The target is a bacterial DNA-3-methyladenine glycosylase III: MSQNIEINKLIQFIEGKHDFSLIRSNICFYNNHLGAVLTDIILQAGLNYKTVVLPRVLRVYNNFEEADNLENLIFTINSVGLESFLNWKNHIKLKRFQSVINFLDESSIQTTSELLDYLNDSSNLKYFKSIPGIGDKTIDYFFKLMHVETIAVDRHIINFLNKAEIDYNSYQSAKRIVEFTADMLNVSRRDIDYSIWNYMSGNSFQNVLEF

The starting design is a 72-residue minibinder: SRRLSEEDREMLRKAKREFNELEEALEEIVDKHGLLEEDDDEGVSDEVRARIEALEEELIRVAQRIEYLRRR

A model of the two together, with the target as the first chain:
Amino acid sequence: MSQNIEINKLIQFIEGKHDFSLIRSNICFYNNHLGAVLTDIILQAGLNYKTVVLPRVLRVYNNFEEADNLENLIFTINSVGLESFLNWKNHIKLKRFQSVINFLDESSIQTTSELLDYLNDSSNLKYFKSIPGIGDKTIDYFFKLMHVETIAVDRHIINFLNKAEIDYNSYQSAKRIVEFTADMLNVSRRDIDYSIWNYMSGNSFQNVLEF
Amino acid sequence: SRRLSEEDREMLRKAKREFNELEEALEEIVDKHGLLEEDDDEGVSDEVRARIEALEEELIRVAQRIEYLRRR
């Protein structure tokens, strides 16, 4: 099946949908803060984002300004404890967080920018994904926080594609269809991702991350 | 970069306390109604939902104020 057919179908669906608006996505203002970014990408999976995850991310950013690099992050965690740092007690995400910290330390990665550079290599990306619980969505989510032009395929993207009767057979094929649609509509990939989320969720999540 | 005045530092401390109070209020509602996981909030009453949304909106406004004060 030709992806061009599915891309054209999605474009026609979007252009025929007068209640769908392309809107600008929020800018992640904490994207240079390693502690906040790791809190976000590790906690976001499976949890209520607005009520549970985001308050913790913002608390880390607000209260642990120095933890914007690995050395200071490790020092902070040793000082206050990982449970207190994340305000989280369940061992699954605590172990995952620690495993990511160990990986960064062994790889000599100190900052979110260095992690971004590291992950631009396909071999390095494969090594990072070997951490239990770290997969394609987590990686794409991290890239979105770093303002990389990409799509993180979630249930909202899938539901939108299904509503438009788009055929896809994998995470990557769904991602490419939406990315190329954004490119052909001459809009940013991050903005179409956010626009679809906003349309499908009925959520009025405001520009909290812009200043 | 800009340096914070003493007035701005006091305003920042107050905003951080307010943020912490809002976070604690959200945690209490999450604990009371079992709203930890994605989609757990599908069964909450309209009254509880409105309270959660109000707290989330206020927490966001306070976070924006904190960031504004740090960058002035």
């Amino acid at each position: 099946m030709s992806q061009n057919i599915e891309i054209n179908k999605l474009i026609q669906f979007i252009e025929g949908k007068h209640d769908f608006s392309l809107i600008r996505s929020n800018i992640c203002f904490y994207n240079n803060h390693l502690g906040a970014v790791l809190t976000d990408i590790i906690l976001q999976a499976g949890l209520n984002y607005k009520t549970v995850v985001l308050p913790r991310v913002l608390r880390v950013y607000n209260n642990f300004e120095e933890a914007d690099n690995l050395e200071n992050l490790i020092f902070t965690i040793n000082s206050v404890g990982l449970e207190s740092f994340l305000n989280w007690k369940n061992h699954i995400k605590l172990k995952r967080f620690q495993s990511v910290i160990n990986f960064l330390d062994e790889s000599s990665i100190q900052t979110t920018s260095e992690l971004l550079d590291y992950l631009n290599d396909s071999s390095n990306l494969k090594y990072f994904k070997s951490i239990p619980g770290i997969g394609d969505k987590t990686i794409d989510y991290f890239f979105k926080l770093m303002h990389v032009e990409t799509i993180a395929v979630d249930r909202h993207i899938i539901n939108f594609l299904n509503k438009a009767e788009i055929d896809y057979n994998s995470y990557q094929s769904a991602k490419r269809i939406v990315e190329f649609t954004a490119d052909m509509l001459n809009v940013s990939r991050r903005d179409i991702d956010y626009s679809i989320w906003n349309y499908m969720s009925g959520n009025s999540f405001q520009n909290v991350l812009e200043f | 970069s800009r340096r914070l005045s003493e007035e701005d530092r006091e305003m920042l401390r107050k905003a951080k306390r307010e943020f912490n109070e809002l976070e604690e209020a959200l945690e209490e509602i999450v604990d009371k109604h079992g709203l930890l996981e994605e989609d757990d909030d599908e069964g909450v009453s309209d009254e509880v939902r409105a309270r959660i949304e109000a707290l989330e909106e206020e927490l966001i406004r306070v976070a924006q104020r904190i960031e504004y004060l740090r960058r002035r």

The site centres on a helical stretch of the target, from K50 to N63, and its neighbouring loops. The binder meets it with two helices and their connecting loop. On the first helix, F19 rests against target L58 and R59, while E23 and E27 form salt bridges with target R59 and R56. In the loop, L36 lies against target V52 and W88. The second helix runs from E56, beside target K50 and T51, to R70, beside target Y61 and E65.

All the structures and outcomes here are computed predictions, untested by experiment. Each trial mutates the best binder so far, called the working design, and is compared with it.

Do L35R, E67V and Y68W together improve, impair or maintain binding? They likely maintain it, and are not kept. Binder R35 gains a hydrogen bond to target T51, where leucine only grazed the target. Binder V67 still packs against target F29 and Y61 and adds F211, but cannot make glutamate's hydrogen bond to Y61. Binder W68 only brushes target F211. Gains and losses may cancel, though the mutations cannot be judged separately.

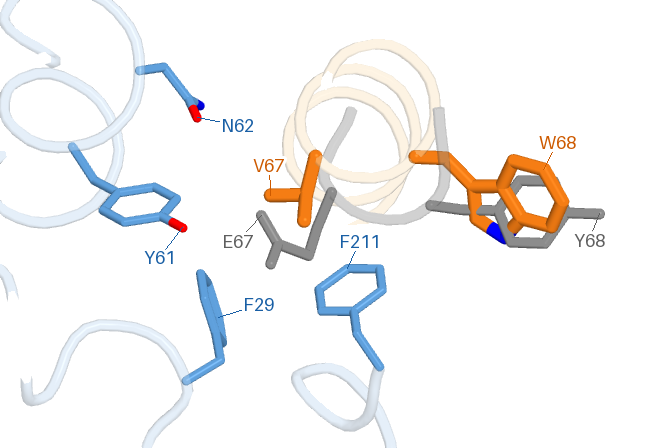
E67V and Y68W near target F29, Y61 and F211, with old side chains gray, new ones orange and target residues blue. Only one of the repeated predictions is pictured each time, with dashes for its possible hydrogen bonds; some don't hold up in repeat predictions, and the text doesn't count them.

Is the variant with I52L, A63S and R70A affinity-enhancing, affinity-reducing or neutral? It is predicted to be strongly affinity-reducing, and is discarded. No reliable bound arrangement emerges, so only the old contacts offer clues. Binder I52 and A63 made slight contact, whereas R70 lay against target Y61 and formed a salt bridge with E65. Losing that long, charged side chain is a plausible cause, but the other mutations may contribute.

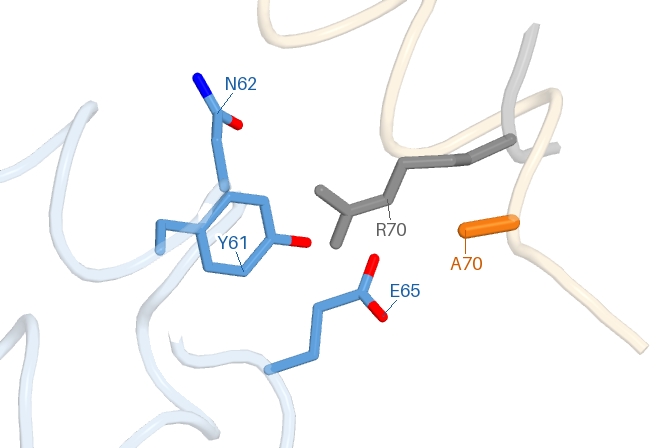
R70A beside target Y61, N62 and E65.

Would you expect E38A, Q64K and R70Q to destabilise the complex? Yes, it is likely destabilised severely, so the working design stands. Again the binder cannot be placed with confidence. Binder E38 had a backbone hydrogen bond to target G46 and a salt bridge to R155, while binder Q64 had no steady partner. Uncharged Q70 cannot form a salt bridge with target E65. Replacing R70 is common to this trial and the previous one, which is suggestive but does not isolate it.

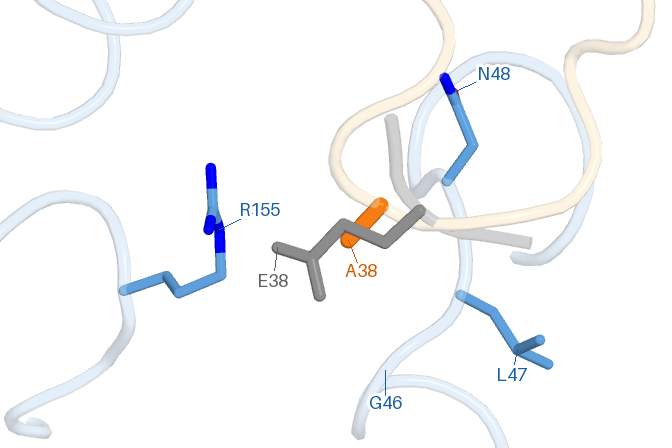
E38A with target G46, L47, N48 and R155.

Are L26D, L35A and R71Y likely to improve, impair or maintain binding? They likely impair it greatly, and are dropped. All three original residues touched the target only lightly, and the variant has no dependable pose, so contacts explain little. One possibility is that D26 puts a charge near target T51 and P55, where shedding water would be costly.

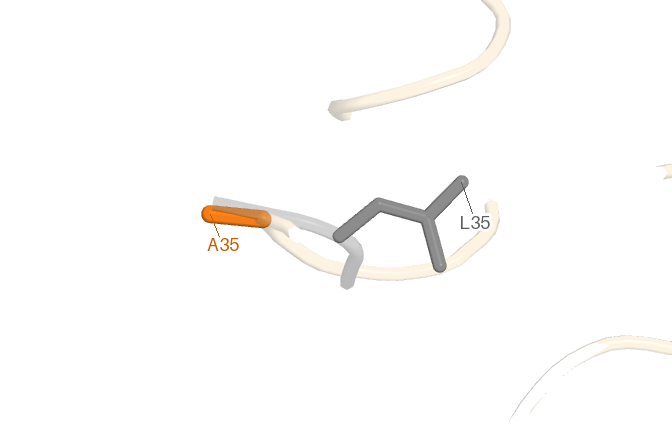
L35A, with the variant laid onto the earlier design's pose and no target residue close enough to draw.

How would you classify E27Y: affinity-enhancing, affinity-reducing or neutral? It is modelled as affinity-reducing, and E27 stays. The glutamate made a salt bridge with target R56 and a hydrogen bond to N87. Tyrosine leans against R56 but makes neither. Elsewhere, contacts are both gained and lost, and binder E56 loses its hydrogen bond to the backbone of target T51. The bulky ring may fit this polar spot poorly and disturb the wider interface.

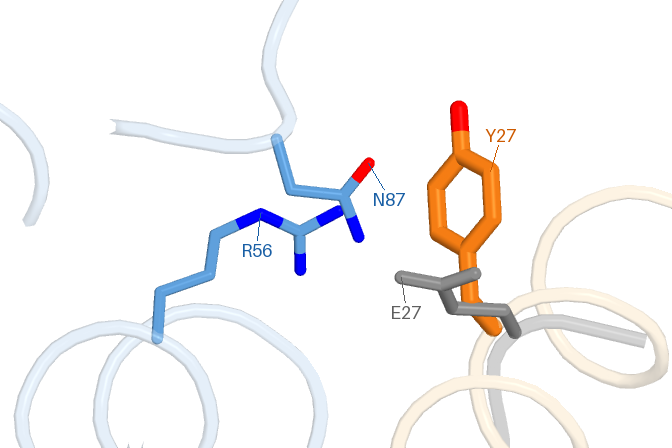
E27Y beside target R56 and N87.

Would you expect E67H to destabilise the complex? No, the complex is likely stabilised, and E67H enters the working design. Like glutamate, histidine packs against target F29 and hydrogen-bonds to Y61. Nearby, binder R70 gains a hydrogen bond to the backbone of target Y61. A mostly neutral ring that can still hydrogen-bond may suit this aromatic patch better than either a charged carboxylate or the purely nonpolar valine tried earlier.

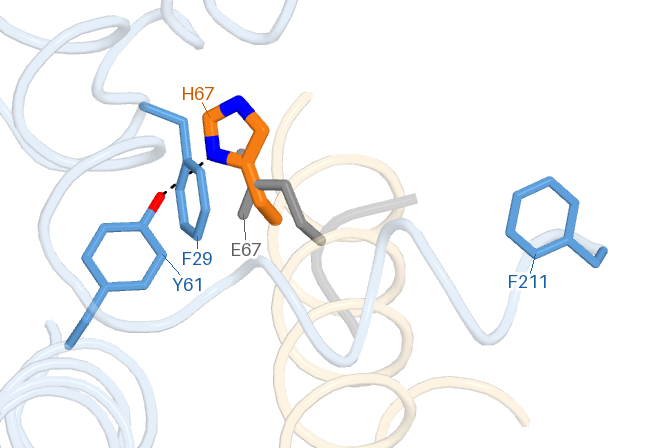
E67H among target F29, Y61 and F211.

Does L59I improve, impair or maintain binding? It likely maintains it, and is not adopted. Binder L59 sits against target P55, whereas isoleucine, branched nearer the backbone, only skims target L58. Hydrogen bonds from binder L35 and E56 also lapse. The contacts do not explain why these losses cost so little.

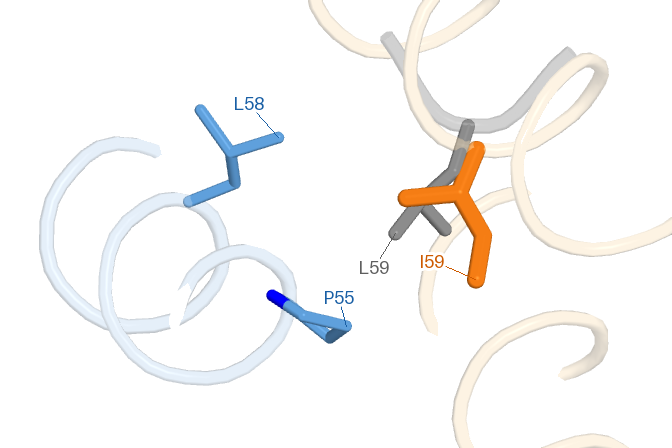
L59I beside target P55 and L58.

Is E27G affinity-enhancing, affinity-reducing or neutral? The prediction is neutral, and the working design is unchanged. In this background, binder E27 hydrogen-bonds to target N87 but no longer pairs with R56, and glycine makes no lasting contact. The hydrogen bond thus seems dispensable. Tyrosine's earlier penalty may have come from its bulk, or from losing a salt bridge that was then present.

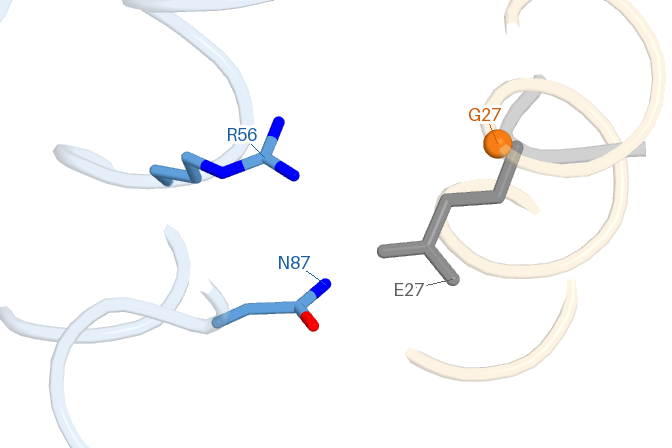
E27G with target R56 and N87.

Would E38A on its own destabilise the complex? No, the complex is likely stabilised, and E38A is carried forward with E67H. Binder E38 lay against target G46 and shared a backbone hydrogen bond with it, while alanine has no steady contact. The loop also gives up hydrogen bonds to target N48, but binder E37 settles against target W88, and binder H67 against target F211. Releasing the loop may allow a better fit. The result also points to Q64K or R70Q as the likelier trouble in the earlier combination, although the background differs.

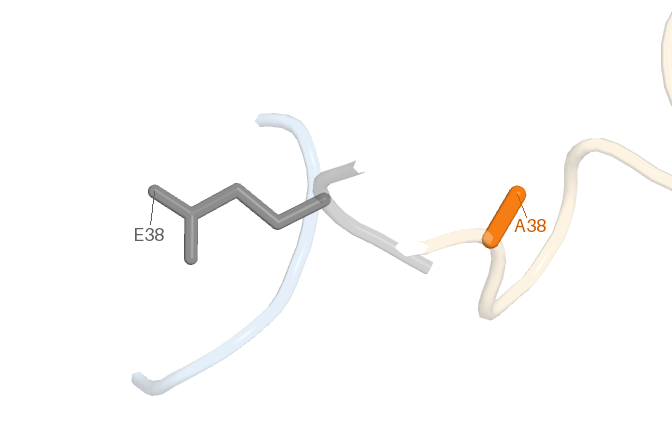
E38A, with the old binder laid onto the new pose and no target residue close enough to draw.

With A38 in place, does L59I improve, impair or maintain binding? It likely maintains it again, and leucine stays. As before, packing against target P55 gives way to a glancing contact with L58. The repeat suggests that either hydrophobic side chain is adequate here.

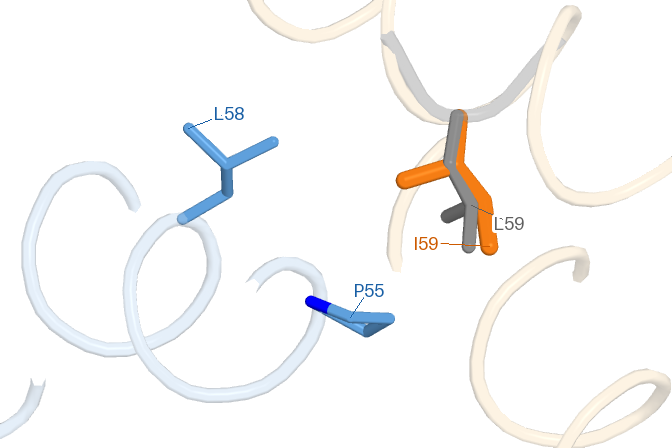
L59I near target P55 and L58.

Would you class L36E as affinity-enhancing, affinity-reducing or neutral? It is computed to be affinity-reducing, and is set aside. Binder L36 covered target V52 and W88. Glutamate still reaches W88 and gains a backbone hydrogen bond to target N48, but the V52 contact goes, as does that between binder H67 and target F211. A carboxylate is probably a poor substitute for leucine on this nonpolar surface.

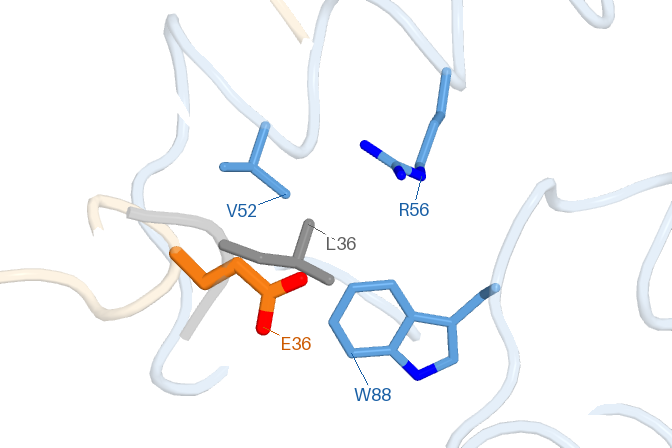
L36E among target V52, R56 and W88.

Would you expect E57D to destabilise the complex? No, its stability likely stays about the same, and the mutation is not kept. Binder E57 only grazed target F205, while the shorter aspartate forms a salt bridge with target K50. Such pairs often yield little when water competes for both charges, which may be the case here.

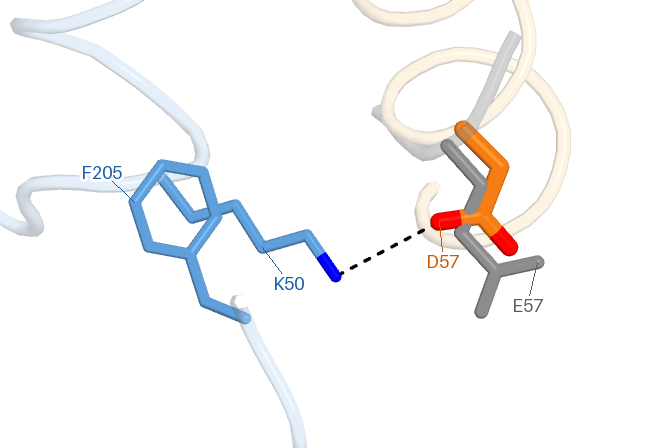
E57D beside target K50 and F205.

Do E23A, I60V and Q64M together improve, impair or maintain binding? They likely improve it, and all three join the working design. Binder A23 gives up glutamate's salt bridge to target R59. Binder I60 packed against target L54, F205 and V208, whereas the smaller valine just brushes L54 and L58. Binder Q64 hydrogen-bonded to the backbone of target V208, while methionine rests on target F29. The pose shifts, perhaps to a better overall fit, but these contact changes are mostly losses and do not explain the gain. No single mutation can take the credit.

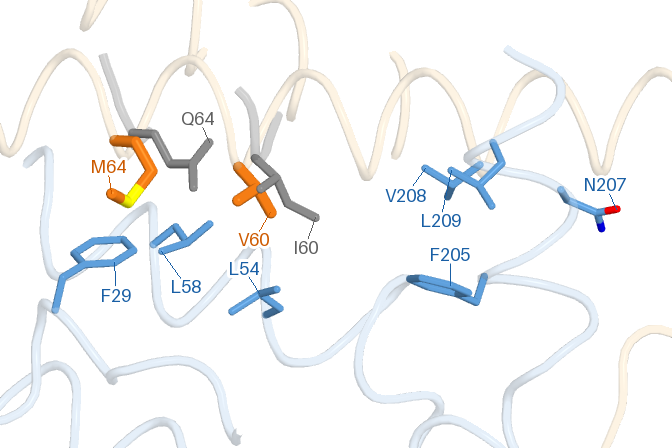
Q64M and I60V with target F29, L54, L58, F205 and V208.

Is the reversal M64Q affinity-enhancing, affinity-reducing or neutral? It is predicted to be neutral, so M64 remains. The pose moves again, and glutamine lies against target F29 as methionine did. Either long, flexible side chain seems to serve, suggesting that the previous gain owes more to E23A, I60V or both.

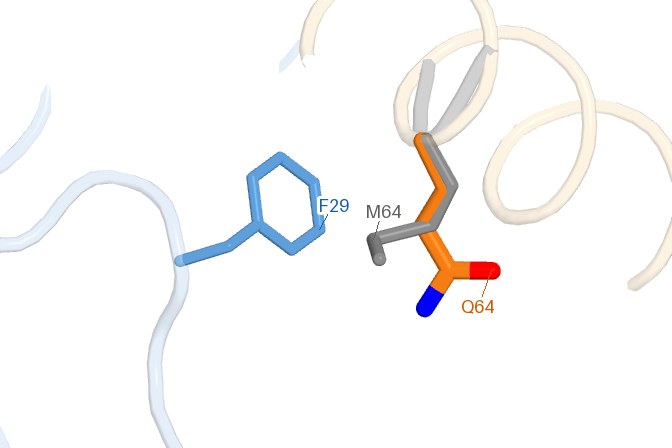
M64Q beside target F29, with the old binder laid onto the new pose.

Would you expect E56R to destabilise the complex? Yes, it is likely destabilised greatly, and E56 is retained. The glutamate packed against target K50 and T51, hydrogen-bonding to both the backbone and side chain of T51. Arginine touches target K50 and L54 but makes neither bond. The binder shifts, its L26 leaving target P55 and its E37 leaving target W88, while other contacts form. Replacing a hydrogen-bond acceptor with a longer, positive donor beside a lysine probably removes an anchor.

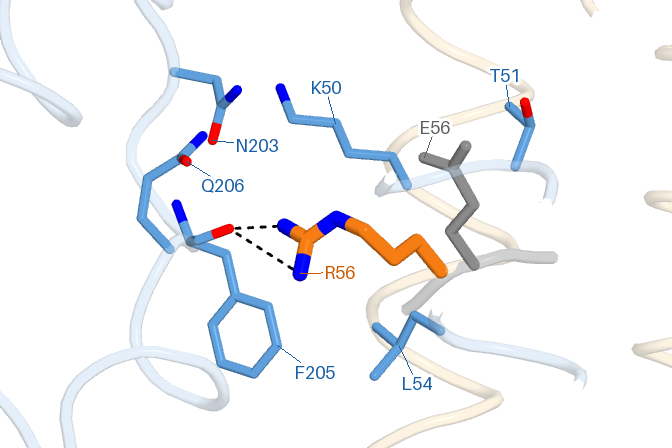
E56R with target K50, T51 and L54.

The best design overall carries E23A, E38A, I60V, Q64M and E67H. It has a confidently modelled interface and is predicted to bind far better than the starting design.

Its sequence is: SRRLSEEDREMLRKAKREFNELAEALEEIVDKHGLLEADDDEGVSDEVRARIEALEEELVRVAMRIHYLRRR

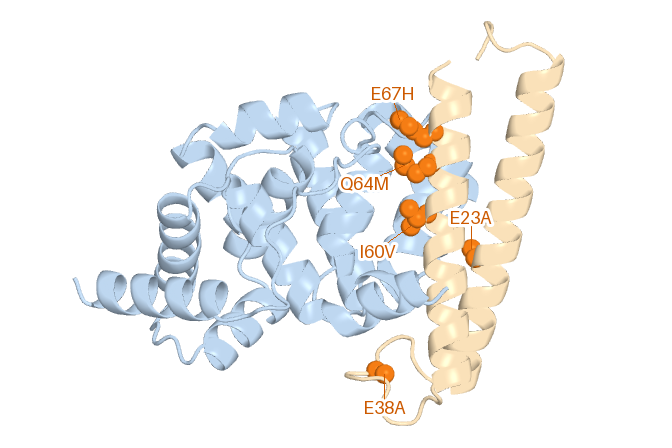
The final complex, with the target pale blue, the binder pale orange and side chains that differ from the start as orange spheres.

For this target, the predictions favour polar anchors along the binder's second helix: glutamate at 56 to accept hydrogen bonds from target T51, and histidine at 67 against target F29 and Y61. Arginine at 70, paired with target E65, also looks worth keeping, though it was only replaced alongside other mutations. Nonpolar side chains fill the middle, with binder F19 and A63 on target L58, and binder L26 and L59 on target P55. In the loop, the predictions prefer leucine to glutamate at 36, against target W88, and alanine to glutamate at 38. Binder positions 57, 59 and 64 tolerate the single swaps tried.

The predictions argue against arginine at binder position 56, an acid at 36, a bulky ring at 27 and, less certainly, an acid at 26. They also give no reason to add salt bridges for their own sake.